# Substitutions in a nanobody against a Flavobacteriaceae HPt domain

The starting design was a 116-residue nanobody (VHH) modelled against a largely helical surface of its target, an HPt domain-containing protein from Flavobacteriaceae. All structures were computed, and every statement about binding is a prediction from a modelled interface, not a measurement.

Target sequence: MEKPNLNYINNLSGNDDAFRGKIINTLKKELPKEVKEYYDQIEKGYFTEAAQIIHKIKHKIGIMGMEKSYYLTEEFERNLKNQSADSNAELKVEFNKILSTMQDFVDSL

Starting nanobody: QLQLVESGGGLVQAGGSMRLSCAASGTSLPLIVGWHRQAPGKQRELVAKIFEDLTSYDDSVKGRFTISRDNTKNTVYLQMNSLKVEDTAVYYCAALTDRPPRWGYWGQGTQVTVSS

Here is the predicted structure of the unmutated complex.
Amino acid sequence: MEKPNLNYINNLSGNDDAFRGKIINTLKKELPKEVKEYYDQIEKGYFTEAAQIIHKIKHKIGIMGMEKSYYLTEEFERNLKNQSADSNAELKVEFNKILSTMQDFVDSL
Amino acid sequence: QLQLVESGGGLVQAGGSMRLSCAASGTSLPLIVGWHRQAPGKQRELVAKIFEDLTSYDDSVKGRFTISRDNTKNTVYLQMNSLKVEDTAVYYCAALTDRPPRWGYWGQGTQVTVSS
Repeated sequence: MEKPNLNYINNLSGNDDAFRGKIINTLKKELPKEVKEYYDQIEKGYFTEAAQIIHKIKHKIGIMGMEKSYYLTEEFERNLKNQSADSNAELKVEFNKILSTMQDFVDSL
Repeated sequence: QLQLVESGGGLVQAGGSMRLSCAASGTSLPLIVGWHRQAPGKQRELVAKIFEDLTSYDDSVKGRFTISRDNTKNTVYLQMNSLKVEDTAVYYCAALTDRPPRWGYWGQGTQVTVSS
């Protein structure tokens, strides 16, 4: 599984610990809510709504340096917008792994 | 798809003030937006950046420059006070891409000239 990291966040923040802390705190506050909302939407079959939440999570995947996961997430988002969830069983399983990895990382910060 | 357009530059006397604007179109402003500048013969440098309501500044402009954003107008501002001749540069608005995260969206720039 691709590992998240703070390399990009650290480069962007430099010596500004308040700026770094704000980004990290935003991740800690928003990610759990977005993940919960994603699971709620996908379980109800609300694929367009799920894709909207995935879009927000995708930006966080990018900031945490998970480039391969970003591409996979982008494909999954696109497929859900096209109402292709049944053909996406593999992408859905992989996305769940990405979410678990992200939450574990963010919780450890 | 995202387009950034700067405005507000021009000529100003040292000690004066100027406000730059960066209007975004095509999409909403990304999470992280910044102002860069390039003085003649110098490399482009990041001057200020904003994430939501949190700002960060290069040491050379701290206390004199203020970055802000107005999401309802899809616009980012740079208020420049106590301007010095060394602030003379082309100022660029830039936004982060998602993959990889880098300053990948740029405006065309606006010239700021500070005269003594």

Residues are numbered sequentially along each chain, not by an antibody scheme. In the binder's CDR2, Phe51 lay against target Phe19, Lys22, Ile23 and Thr26, while Lys49 and Ser56 formed hydrogen bonds nearby. CDR3 spanned a second patch that included target Tyr8, His59, Tyr70 and Tyr71, and Ile32 of CDR1 touched target Leu12.

## Isoleucine in place of Asp98

Isoleucine in place of Asp98 in CDR3 left predicted stability about the same. The aspartate had hydrogen-bonded to target His59 and Tyr70. In a shifted pose, isoleucine lay against target Tyr8, Gly62, Gly65, Glu67 and Tyr70, so new packing may have offset the lost bonds. The starting sequence remained the working design.

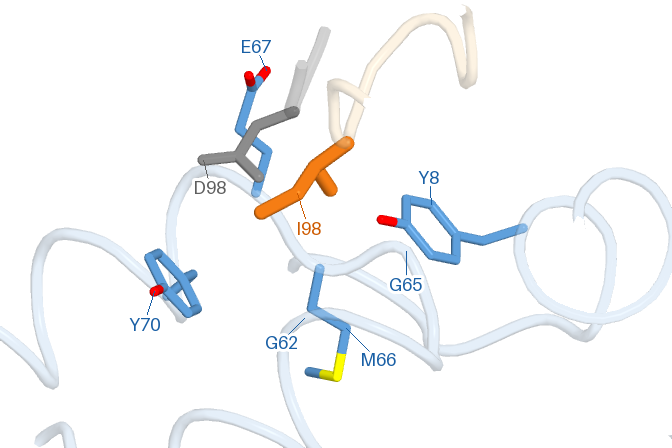
Isoleucine (orange) in place of Asp98 (gray), with target Tyr8, Gly62, Glu67 and Tyr70 in blue and the old binder laid onto the new pose. In every panel, a dashed line is a polar contact in that particular model; the text follows the consensus of the predictions, so the two can differ.

## Leucine in place of Lys49

Leucine in place of Lys49 in CDR2 was predicted to destabilize the complex. The lysine had touched target Leu12 and Phe19 and donated a hydrogen bond to the Leu12 backbone. A leucine side chain cannot make that bond, a plausible cause, although the candidate could not be placed reliably.

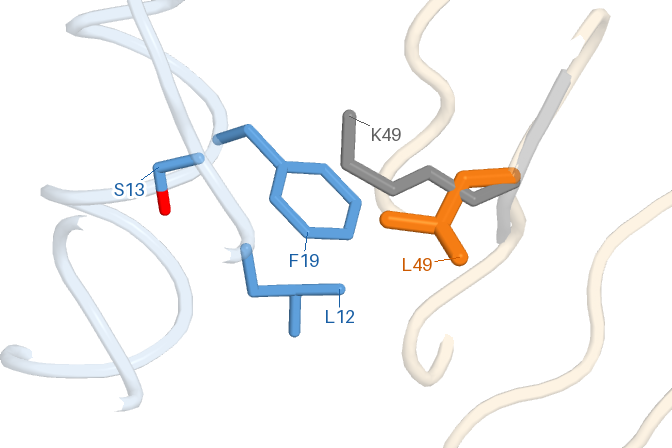
Leucine in place of Lys49, overlaid on the earlier pose beside target Leu12, Ser13 and Phe19.

## Glutamine in place of Leu31 and tyrosine in place of Thr55

With glutamine in place of Leu31 in CDR1 and tyrosine in place of Thr55 in CDR2, the nanobody was less likely to bind, by the model. Leu31 had only grazed target His59, and Thr55 had been marginal to target Asp16 and Phe19. No dependable pose emerged, and these light contacts neither explain the loss nor assign it to either substitution.

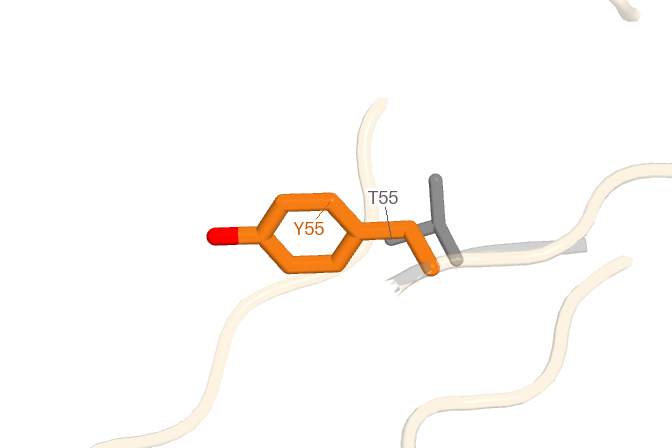
Tyrosine in place of Thr55, with no target residue near enough to be drawn.

## Histidine in place of Phe51

Histidine in place of Phe51 was computed to be unfavorable. The phenyl ring had covered target Phe19, Lys22, Ile23 and Thr26. Histidine is smaller and more polar, and probably suited this largely nonpolar surface less well, though its own contacts could not be established.

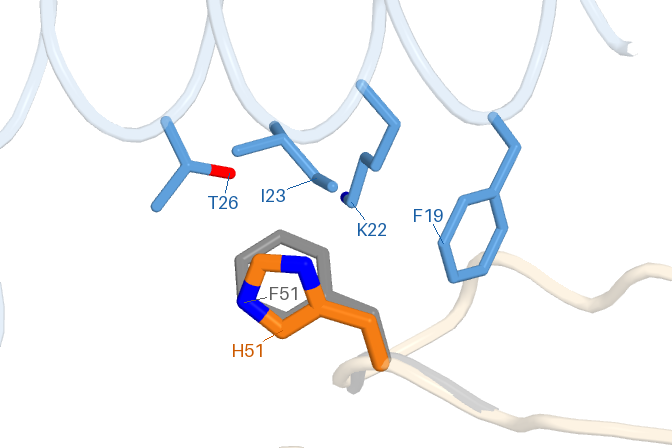
Histidine in place of Phe51, overlaid on the earlier pose with target Phe19, Lys22, Ile23 and Thr26.

## Alanine in place of Leu54

Alanine in place of Leu54 in CDR2 was predicted to stabilize the complex greatly. Alanine kept the leucine's partners, target Phe19 and Lys22, while binder Pro101 lost contact with target Gly62. The contacts do not account for so large a gain, though the smaller side chain may have relieved crowding against the helix. This candidate became the working design.

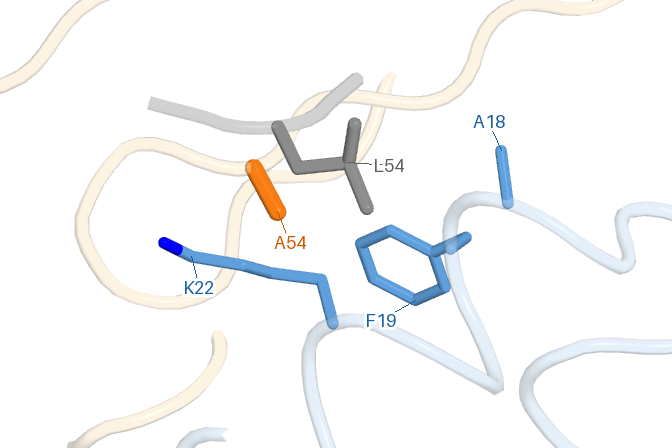
Alanine in place of Leu54, beside target Ala18, Phe19 and Lys22.

## Leucine in place of Arg99

Leucine in place of Arg99 in CDR3 was computed to be roughly neutral. In the working design, arginine rested on target Glu67, Tyr70 and Tyr71, with a hydrogen bond to Tyr71 and a salt bridge to Glu74. Leucine kept the packing and added target Gly62, suggesting that the polar interactions were replaceable. The substitution was not retained.

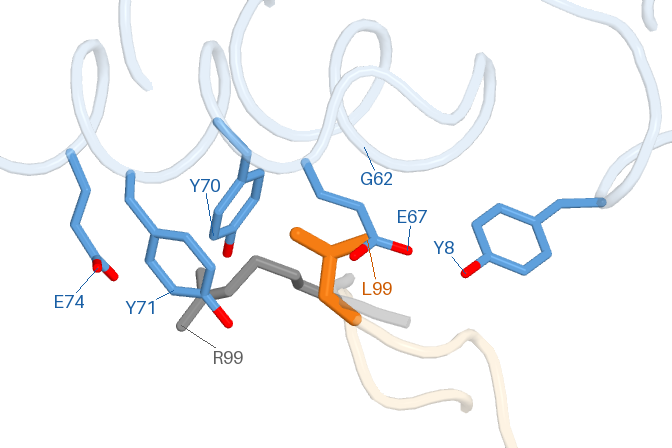
Leucine in place of Arg99, near target Gly62, Glu67, Tyr70, Tyr71 and Glu74.

## Threonine in place of Asp98

By the model, threonine in place of Asp98 made binding less likely. Threonine touched only target Gly62, giving up the aspartate's hydrogen bonds and packing with target His59 and Tyr70. New contacts elsewhere, including a backbone hydrogen bond from binder Thr97 to target Tyr8, apparently did not compensate. Asp98 stayed.

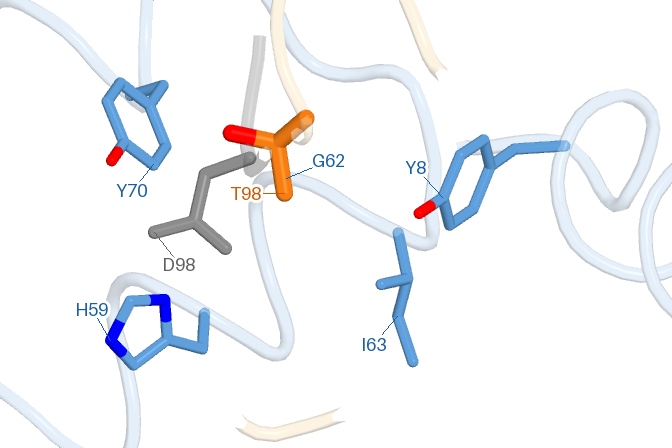
Threonine in place of Asp98, with target Tyr8, His59, Gly62 and Tyr70.

## Valine in place of Arg99

Valine in place of Arg99 was computed to be favorable. It preserved the packing on target Glu67, Tyr70 and Tyr71 without the arginine's hydrogen bond or salt bridge. A nonpolar side chain plausibly suits the tyrosine rings, but the contacts do not show why valine helped when leucine had not. Val99 joined Ala54 in the working design.

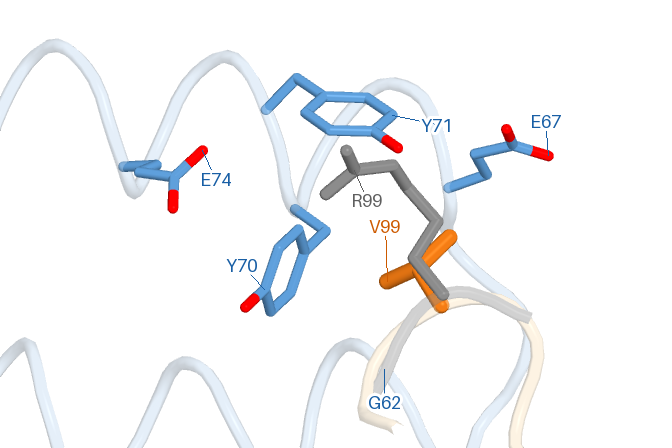
Valine in place of Arg99, near target Glu67, Tyr70, Tyr71 and Glu74.

## Leucine in place of Asp98

Predicted stability hardly changed with leucine in place of Asp98. Leucine lost the hydrogen bonds but still reached target His59 and Tyr70, and also met Tyr8 and Gly62. Aspartate, isoleucine and leucine all touched target Tyr70 whereas threonine did not, so reaching that ring may matter more than bonding to it. The working design was unchanged.

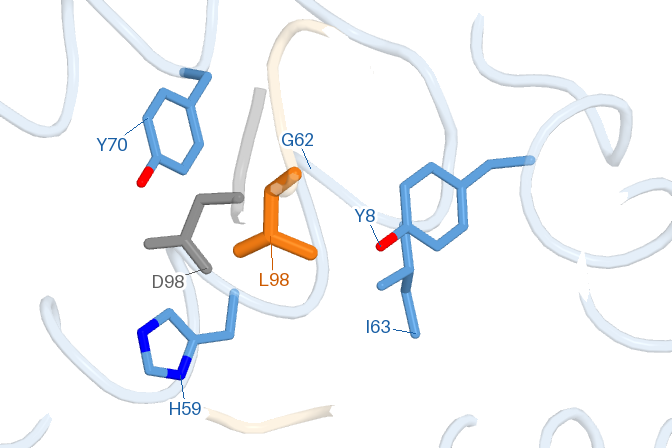
Leucine in place of Asp98, among target Tyr8, His59, Gly62 and Tyr70.

## Glutamine in place of Phe51

Glutamine in place of Phe51 was predicted to destabilize the complex severely. It still met target Phe19, Ile23 and Thr26 but no longer Lys22, which also lost its salt bridge to binder Asp53. As with histidine, a polar group was probably a poor replacement for the phenyl ring, since burying an amide against nonpolar residues carries a desolvation cost.

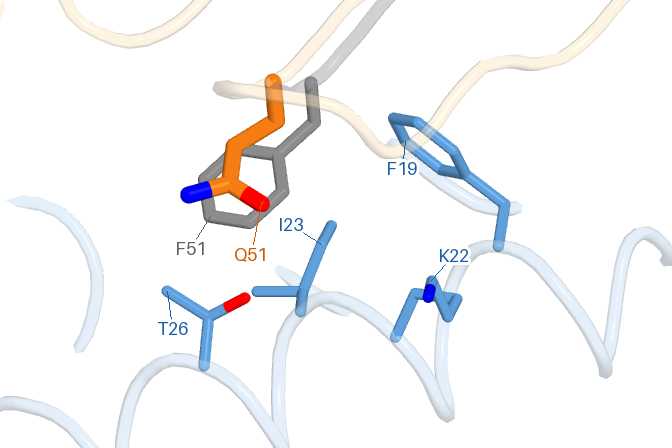
Glutamine in place of Phe51, facing target Phe19, Lys22, Ile23 and Thr26.

## Tyrosine in place of Val99

A candidate with tyrosine in place of Val99 was about as likely to bind as the working design, by the model. The ring kept the valine's partners and extended to target Tyr8, Gly62 and Gly65, but binder Asp98 lost its hydrogen bond to target Tyr70. These effects may have cancelled, and valine was kept.

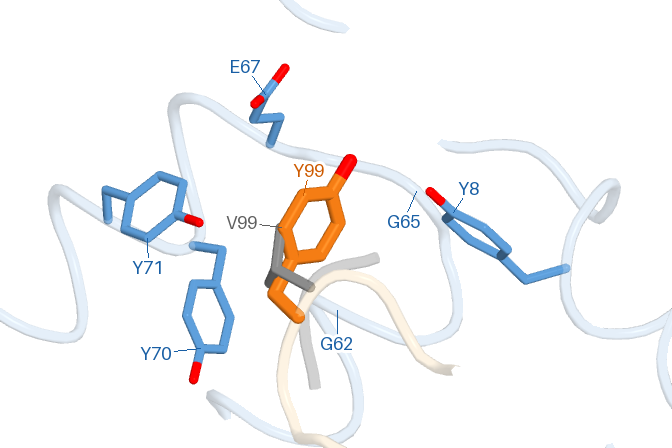
Tyrosine in place of Val99, with target Tyr8, Gly62, Gly65, Glu67, Tyr70 and Tyr71.

## Proline in place of Ile32 and glycine in place of Phe51

Proline in place of Ile32, together with glycine in place of Phe51, was computed to be strongly unfavorable. The nanobody adopted a different pose. Proline lost the isoleucine's contact with target Leu12 and merely brushed Phe19, while glycine made no consistent contact. Removal of the phenyl ring is a likely contributor, given the other results at position 51, but the two effects were not separated.

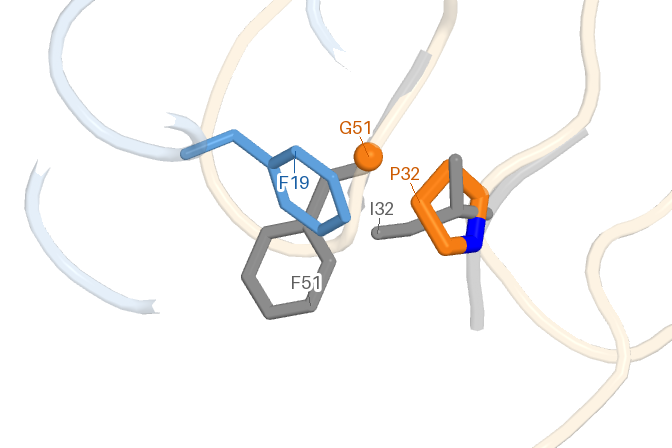
Proline in place of Ile32 and glycine in place of Phe51, near target Phe19, with the old binder laid onto the new pose.

## Leucine in place of Pro100

Leucine in place of Pro100 in CDR3 had little predicted effect and was not carried forward. Proline had rested on target Tyr8, which leucine scarcely reached. Other contacts rearranged, perhaps in balance: binder Thr97 gained a backbone hydrogen bond to target Tyr8, for example, while binder Val99 lost target Tyr71.

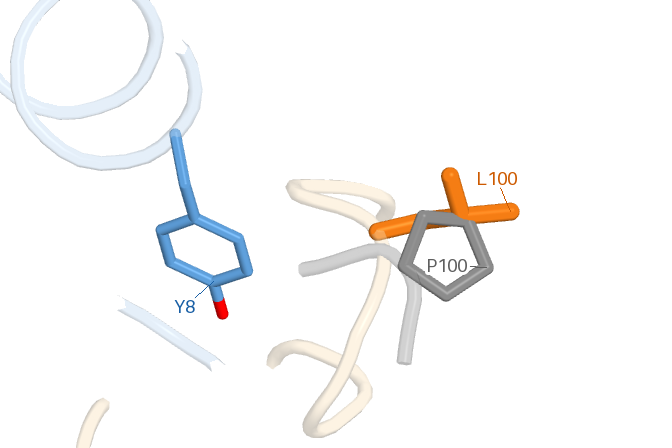
Leucine in place of Pro100, beside target Tyr8.

## Proline in place of Ile50

Proline in place of Ile50 in CDR2 was predicted to destabilize the complex. Both residues made only glancing contact with target Phe19, although binder Ile32 now lost target Leu12. The cost was probably indirect, because proline restricts the backbone and removes an amide hydrogen, here between binder Lys49 and Phe51.

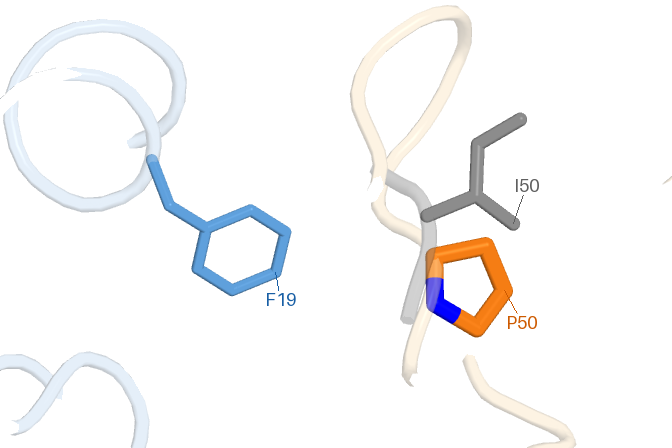
Proline in place of Ile50, near target Phe19.

## Alanine in place of Ile32 and glutamine in place of Glu52

Alanine in place of Ile32 and glutamine in place of Glu52 together made binding more likely, by the model. In CDR2, Glu52 had sat near the likewise negative target Glu30, whereas glutamine hydrogen-bonded to it and lay against target Thr26. Alanine largely withdrew from target Leu12, which gained packing from binder Trp103 and lost it from Lys49. The salt bridge from binder Asp53 to target Lys22 also disappeared.

Exchanging repulsion for a hydrogen bond is a reasonable explanation, but neither substitution was tested alone. Both entered the working design.

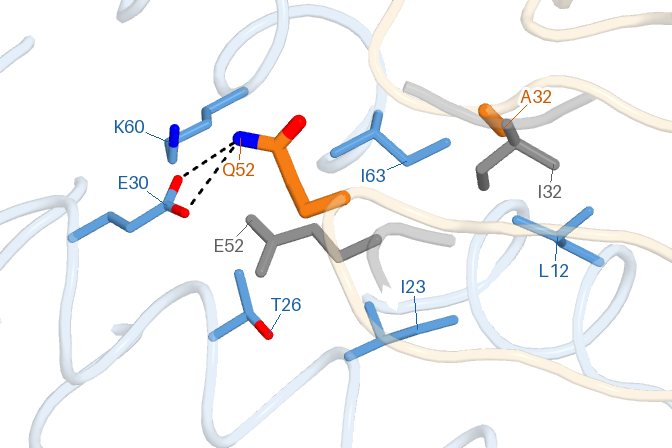
Alanine in place of Ile32 and glutamine in place of Glu52, with target Leu12, Thr26 and Glu30.

## Methionine in place of Lys49 and Ser56

Methionine in place of both Lys49 and Ser56 was computed to be unfavorable and was not kept. Both methionines touched target Phe19, and Met49 also met target Leu12, which lost contact with binder Trp103. The hydrogen bonds from Lys49 to the target Leu12 backbone and from Ser56 to target Asp16 were gone. Packing apparently could not replace them, though each substitution's share is unknown.

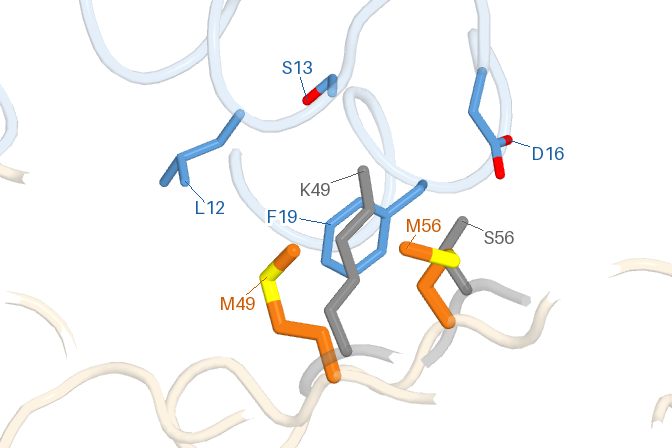
Methionine in place of Lys49 and Ser56, beside target Leu12, Ser13, Asp16 and Phe19.

## The final design and what the target favors

The best design carried alanine in place of Ile32, glutamine in place of Glu52, alanine in place of Leu54 and valine in place of Arg99. By the model, it was far more likely to bind than the starting design, and its interface was predicted with moderate confidence.

Final nanobody: QLQLVESGGGLVQAGGSMRLSCAASGTSLPLAVGWHRQAPGKQRELVAKIFQDATSYDDSVKGRFTISRDNTKNTVYLQMNSLKVEDTAVYYCAALTDVPPRWGYWGQGTQVTVSS

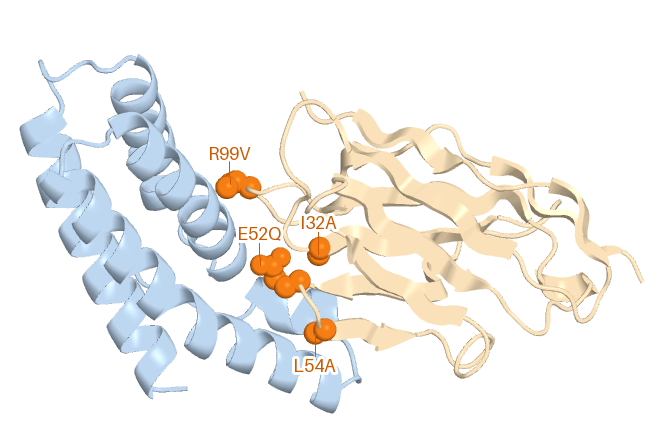
The final complex, with the target in pale blue, the binder in pale orange and side chains that differ from the start as orange spheres.

In CDR2, the predictions favored a nonpolar aromatic ring at binder position 51, set against target Phe19, Ile23 and Thr26. Around it they favored a small residue at 54 and hydrogen-bonding side chains at 49 and 56, directed at the target's Leu12 backbone and Asp16. A neutral amide at 52 was preferred to an acid beside target Glu30, at least when paired with alanine at 32.

In CDR3, they favored a side chain at 98 that reached target Tyr70, whether aspartate or a larger aliphatic residue. At 99, valine or tyrosine against target Tyr70 and Tyr71 did best, with no need for a salt bridge.

The predictions argued against polar replacements at 51, nonpolar replacements at 49, proline at 50 and threonine at 98. Wider contact alone, as with leucine at 98 or tyrosine at 99, brought no further predicted gain.